# Designing a minibinder against a universal stress protein

The surface this binder covers runs from the target's N-terminal tail and a neighboring helix, across a hydrophobic patch of β-sheet, to the helix, loop and strand at its C-terminus. The target is a universal stress protein from Actinomycetota, possibly a single domain of it.

Target sequence: MPFERILVAVDGSESSNRALAKALELASLTGAELHALAVEGPLPAYAATVGEVDEVKREKDAFFRRLASGVRARADAAGVPIAVDIRPGHAAELIVRVAAERGADLIVLGRRGHFLRDHLLGSTADRVTESADCPVMIVK

Starting binder, 67 residues: SIEEIFKEIEEIVEKIPEENLEKIIKFLKKKFGIKKIKTKKQIASALFLAKVLVNPEKFEKALKIVR

All structures and binding effects described here are computed, and none has been measured.

The binder's first helix lies against the target's Met1 and Pro2. A binder loop, Gly33 to Lys36, forms backbone hydrogen bonds with the target's last strand at Val136 and Ile138, while the binder's third helix spans the target's Pro135, Phe3 and Leu26. Each candidate is made from the best design so far, called the template, and compared with it.

## The target's N-terminus and the adjoining sheet

What happens when S45A and A46I are made together? The binder's Ser45, in the third helix, rests on the target's Pro2 and Phe3, and its neighbor Ala46 only grazes Phe3.

Predicted affinity decreases, and the starting design remains the template. The candidate cannot be placed reliably on the target, so its contacts offer no explanation, and neither mutation can be blamed separately.

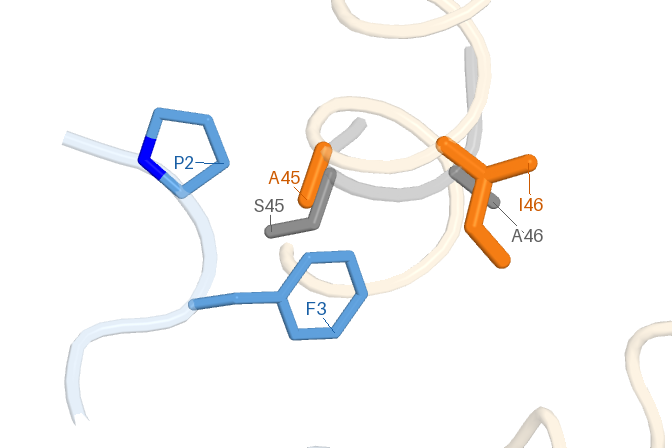
S45A and A46I near the target's Pro2 and Phe3, with old side chains gray, new ones orange and target residues blue. Each close-up shows one of several predicted models, with close polar atoms joined by dashes; a bond that most other predictions lack is treated as absent in the text.

How does I2E affect the binder's first helix, where Ile2 brushes the target's Met1 and Leu29?

Predicted affinity is essentially unchanged, and the mutation is set aside. Glu2 skims the target's Leu29 and Thr30, while the binder's Glu3 leaves Met1 and its Phe48 leaves Thr30. This position seems peripheral enough to accept a charge.

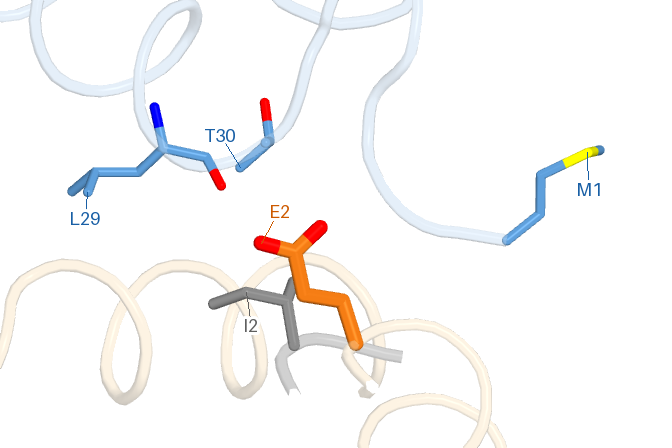
I2E with the target's Met1, Leu29 and Thr30.

What does moving a side-chain branch do in L49I? The binder's Leu49, in the third helix, sits against the target's Phe3 and Leu26.

The predicted gain is large, and this candidate becomes the template. Ile49 keeps those partners and adds Leu106 and Met137 in the target's sheet. Elsewhere, the binder's Ser45 gains a hydrogen bond to the Pro2 backbone, Val52 meets the target's Leu29 and Ile2 settles on Met1, although Lys36 loses its bond to Ala132. Leucine and isoleucine are the same size, so a better-shaped fit in this hydrophobic pocket is the likely reason.

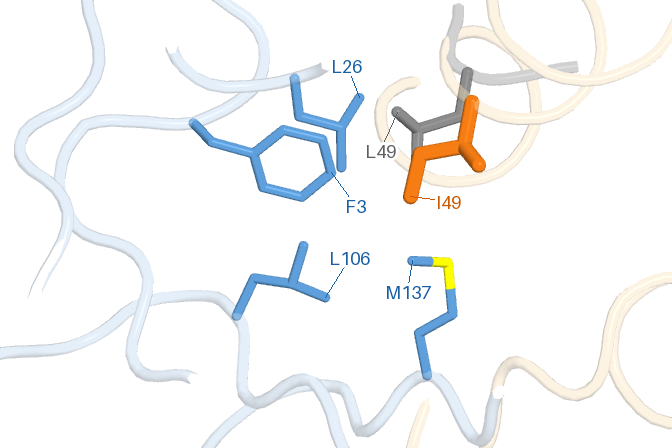
L49I with the target's Phe3, Leu26, Leu106 and Met137.

## Along the binder's third helix

How does the pair Q42W and L53V fare? The binder's Gln42 lies on the target's Pro135, and Leu53, farther along, contacts the target's helix at Lys22, Glu25 and Leu26.

The pair is computed to be strongly unfavorable and is dropped. Trp42 spreads over the target's Asp133, Cys134 and Pro135. Val53 keeps leucine's partners and adds a backbone hydrogen bond with Lys22, but the binder's Ile34 leaves Met137. Tryptophan's bulk or valine's shorter reach may disturb how the helix sits; their effects cannot be separated here.

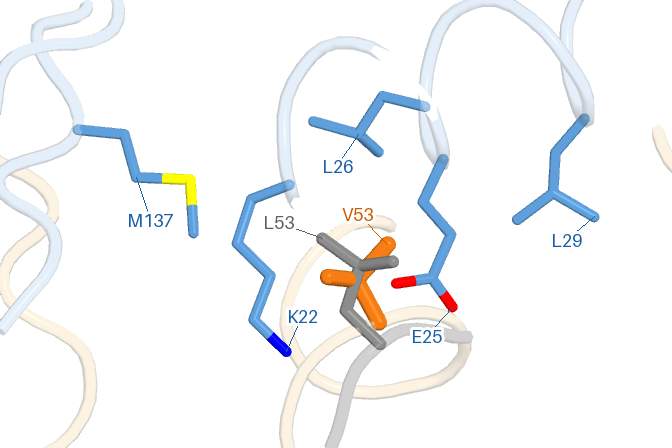
L53V with the target's Lys22, Glu25, Leu26, Leu29 and Met137.

What follows from K41T, given that the binder's Lys41 makes only glancing contact with the target's Met1?

Predicted affinity decreases sharply, so Lys41 stays. Thr41 has no lasting contact with the target. The binder also loses the hydrogen bond from Ser45 to Pro2, along with the packing of Ile2 on Leu29 and Leu53 on Lys22. Threonine suits helices less well than lysine, so the damage may come indirectly, through the shape of the helix.

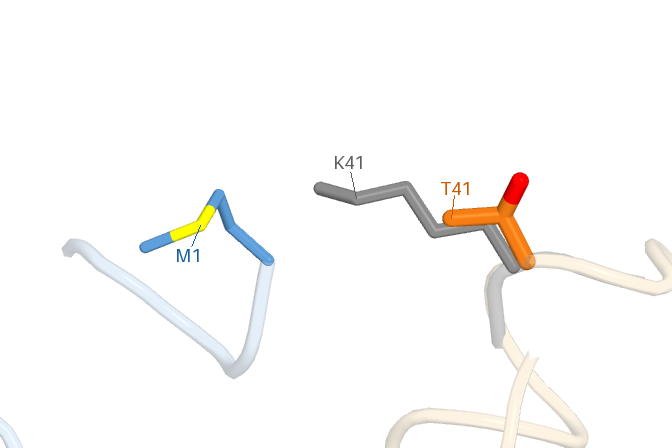
K41T beside the target's Met1.

What does a longer polar side chain do in S45Q? The binder's Ser45 now hydrogen-bonds to the backbone of the target's Pro2 and nestles against Pro2 and Phe3.

This candidate is expected to be a stronger binder and takes over as the template. Gln45 keeps the hydrogen bond and the Phe3 contact, while packing against Pro2 passes to the binder's Ile2. Glutamine may make the bond with better geometry, and it generally favors helices more than serine does.

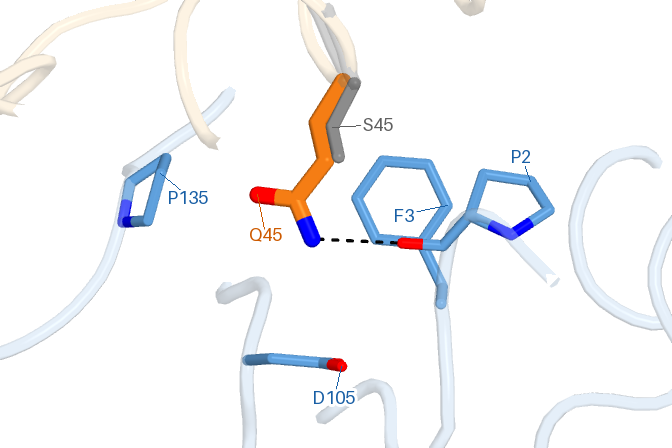
S45Q with the target's Pro2, Phe3, Asp105 and Pro135.

What about Q42H, which puts a ring where the binder's Gln42 meets the target's Pro135?

There is no appreciable predicted change, and the template keeps Gln42. His42 lies on the same proline, suggesting that either medium-sized polar side chain can cover it.

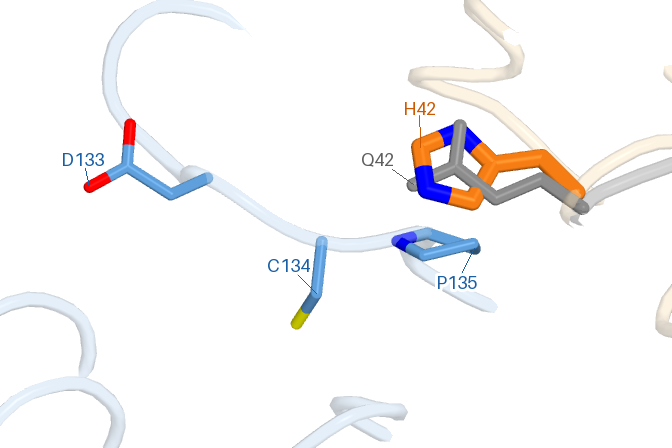
Q42H with the target's Asp133, Cys134 and Pro135.

## The strand edge and the hydrophobic patch

How do K35N and I49P act together? The binder's Lys35, in the loop, leans on the target's Thr129 and Ile138 and pairs backbone to backbone with Val136. Ile49 occupies the pocket of Phe3, Leu26, Leu106 and Met137.

The result is a predicted loss, and neither mutation is kept. Asn35 retains the backbone pairing and adds a hydrogen bond to the Val136 backbone, but loses Ile138. Pro49 touches only Leu26. Proline is the likelier culprit, since it vacates much of the pocket and tends to kink helices, though this pair cannot establish that.

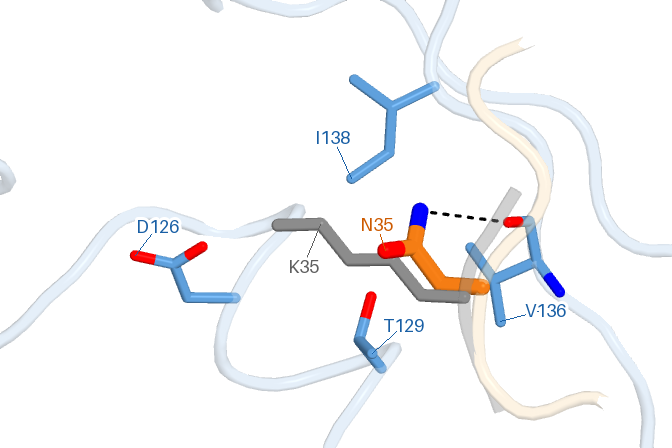
K35N with the target's Asp126, Thr129, Val136 and Ile138.

What is the effect of F48I, where the aromatic ring of the binder's Phe48 covers the target's Pro2 and Thr30?

The mutation is computed to be unfavorable, leaving the template as it is. Ile48 touches Pro2 and Phe3 but misses Thr30, and the binder's Ile2 comes away from the target's Met1 and Leu29. The larger ring probably bridges the target's tail and helix better, and may also support the binder's first helix.

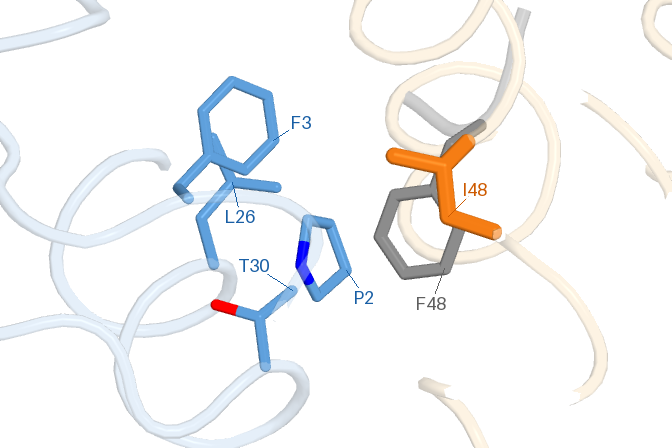
F48I with the target's Pro2, Phe3, Leu26 and Thr30.

How does the loop respond to K35P? The binder's Lys35 offers its side chain to the target's Thr129 and Ile138 and its backbone to Val136.

A much weaker binder is expected, and the candidate is discarded. Pro35 still contacts Thr129 and Ile138, but the hydrogen bond with Val136 is gone. The binder's Lys36 picks up contacts with Ala132, Pro135 and Val136, apparently without compensating. Proline has no backbone NH to donate, which probably breaks the pairing with the target's strand.

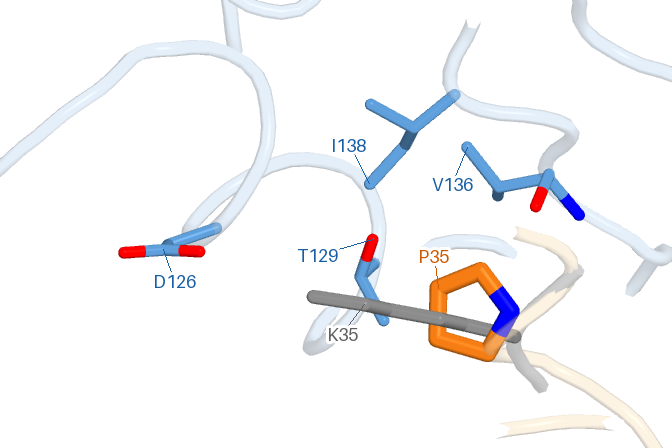
K35P with the target's Asp126, Thr129, Val136 and Ile138.

What comes of combining K35Y with Q42H? These replace the binder's lysine on the target's Thr129, Val136 and Ile138, and its glutamine on Pro135.

Predicted affinity holds about level, so the template stands. Tyr35 preserves lysine's contacts, including the backbone bond, and His42 stays on Pro135. The binder's Lys36 trades its hydrogen bond to Thr129 for packing and leaves Cys134. As Q42H alone is neutral, tyrosine appears to be tolerated too.

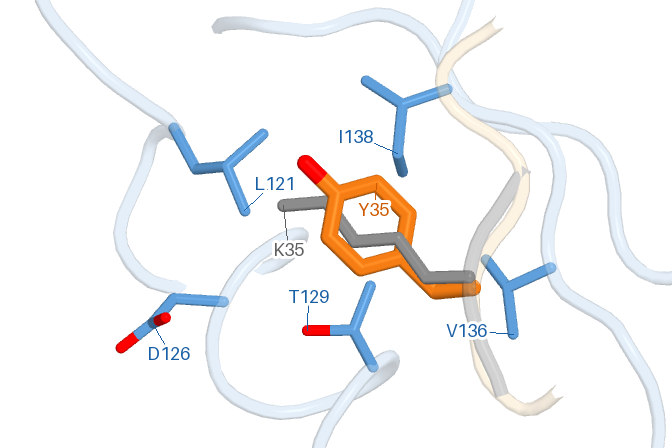
K35Y with the target's Leu121, Asp126, Thr129, Val136 and Ile138.

## The margins of the interface

What does I2Q do now that the binder's Ile2 contacts the target's Met1, Pro2 and Leu29?

The mutation is computed to be neutral and is not adopted. Gln2 keeps only Leu29, while the binder's Phe48 gains Leu26 and Leu53 loses Lys22. Together with I2E, this suggests that hydrophobic packing at position 2 contributes little.

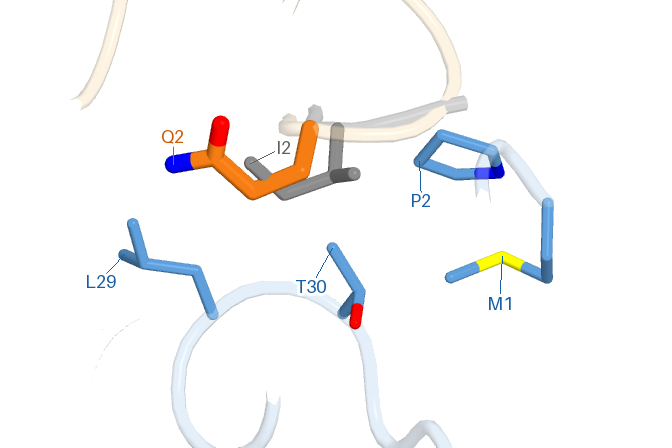
I2Q with the target's Met1, Pro2, Leu29 and Thr30.

How does L53Y change the binder's hold on the target's helix, where Leu53 meets Lys22, Glu25 and Leu26?

Predicted affinity decreases, and leucine is retained. Tyr53 touches only Leu26. Its long, hydroxyl-tipped ring may be unable to lie along the nonpolar stems of Lys22 and Glu25 as leucine does.

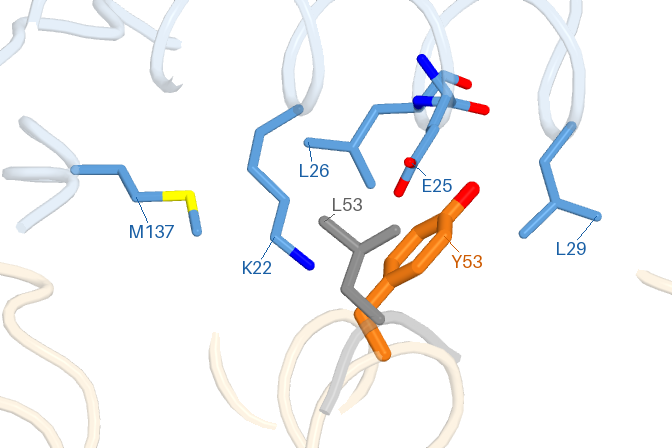
L53Y with the target's Lys22, Glu25, Leu26, Leu29 and Met137.

What happens with K35S and L53F together? The binder's Lys35 contacts the target's Thr129, Val136 and Ile138, and Leu53 contacts Lys22, Glu25 and Leu26.

The prediction shows neither gain nor loss, and the template is unchanged. Ser35 gives up Ile138 but keeps Thr129 and the backbone bond to Val136. Phe53 keeps all of leucine's partners. The preserved contacts fit a neutral result, although opposing effects could be canceling.

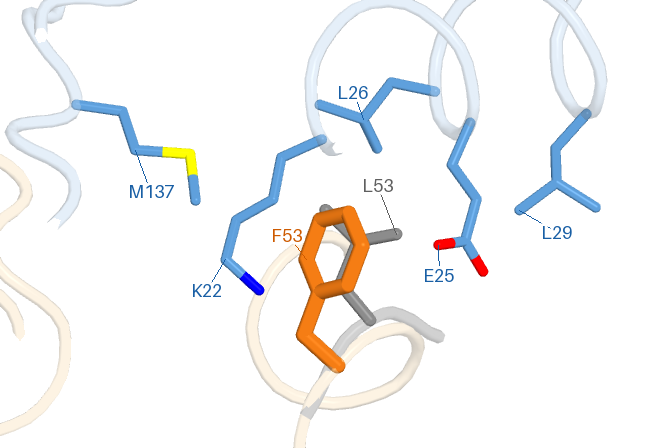
L53F with the target's Lys22, Glu25, Leu26, Leu29 and Met137.

How does K35F fare alone, removing the charge from the binder's residue beside the target's Thr129, Val136 and Ile138?

Predicted affinity again stays about the same, and Lys35 remains. Phe35 reproduces lysine's contacts, and the binder's Lys36 shifts as it does beside Tyr35. The backbone bond at position 35 seems to matter more than the side chain's charge.

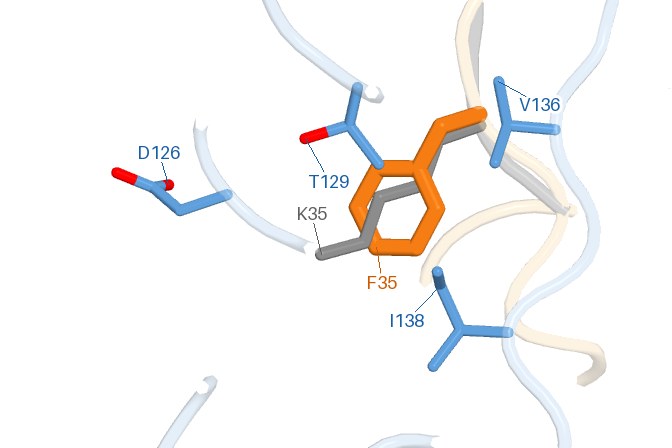
K35F with the target's Asp126, Thr129, Val136 and Ile138.

What do A50I and V54F bring? The binder's Ala50 and Val54 both lie in the third helix, and neither makes sustained contact with the target.

Predicted affinity increases, and the template takes on both mutations. Ile50 and Phe54 also stay clear of the target, so interface contacts do not explain the gain. The larger side chains might improve packing within the binder, but neither can be credited individually.

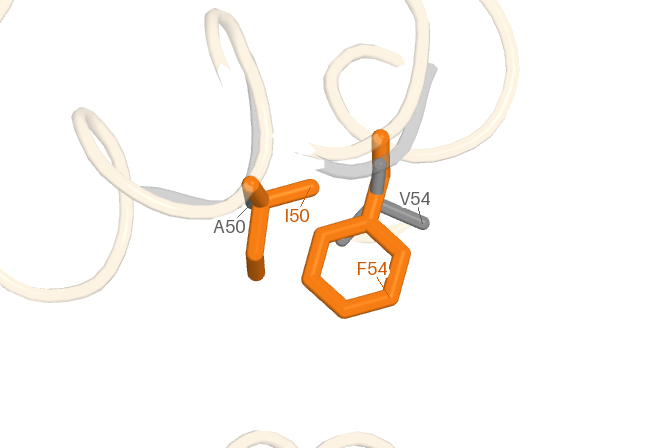
A50I and V54F, with no target residue near enough to be drawn.

What does L53F do by itself in this template, where the binder's Leu53 still lies on the target's Lys22, Glu25 and Leu26?

It brings a predicted loss and is not kept. Phe53 holds those partners and reaches the target's Met137, while the binder's Ile34 loses its own contact with that methionine. The ring may displace Ile34. The earlier neutral pair includes K35S and lacks Ile50 and Phe54, so the cost may depend on the surroundings.

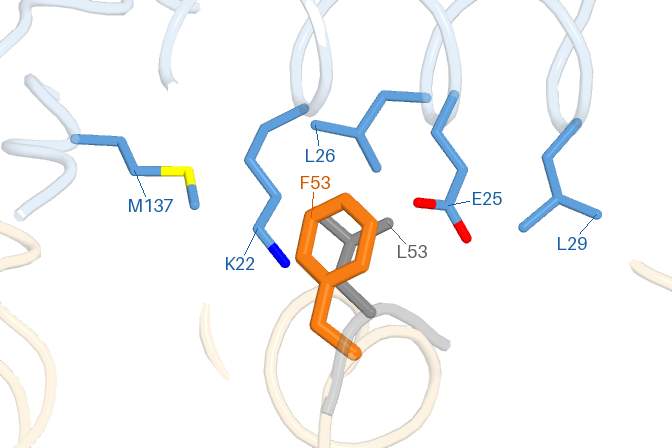
L53F in the updated template, with the target's Lys22, Glu25, Leu26, Leu29 and Met137.

## What this surface asks of a binder

The best design carries S45Q, L49I, A50I and V54F. It is expected to be a much stronger binder than the starting design, and its interface is modeled with confidence.

Final sequence: SIEEIFKEIEEIVEKIPEENLEKIIKFLKKKFGIKKIKTKKQIAQALFIIKVLFNPEKFEKALKIVR

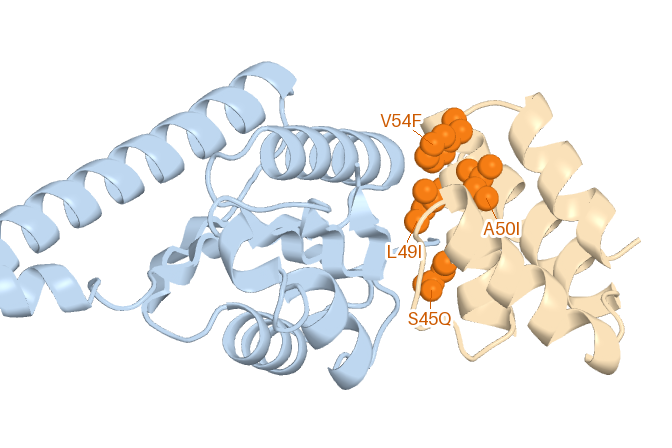
The final complex, with the target pale blue, the binder pale orange and the side chains that differ from the start as orange spheres.

The predictions favor a hydrophobic center on the binder's third helix: isoleucine at 49 for the target's Phe3, Leu26, Leu106 and Met137, phenylalanine at 48 over Pro2 and Thr30, and leucine at 53 along Lys22, Glu25 and Leu26. At 45 they favor glutamine, hydrogen-bonded to the Pro2 backbone. Outside the interface, they prefer Ile50 with Phe54 and keep lysine over threonine at 41.

The binder's loop should keep its backbone paired with the target's Val136 and Ile138. Given that pairing, position 35 accepts varied side chains. Position 2 tolerates polar residues, and position 42 takes glutamine or histidine.

The predictions argue against proline at 35, aromatic rings at 53 and a smaller side chain at 48. Proline at 49, tryptophan at 42, valine at 53, alanine at 45 and isoleucine at 46 also call for caution, though each appears only in an unfavorable pair.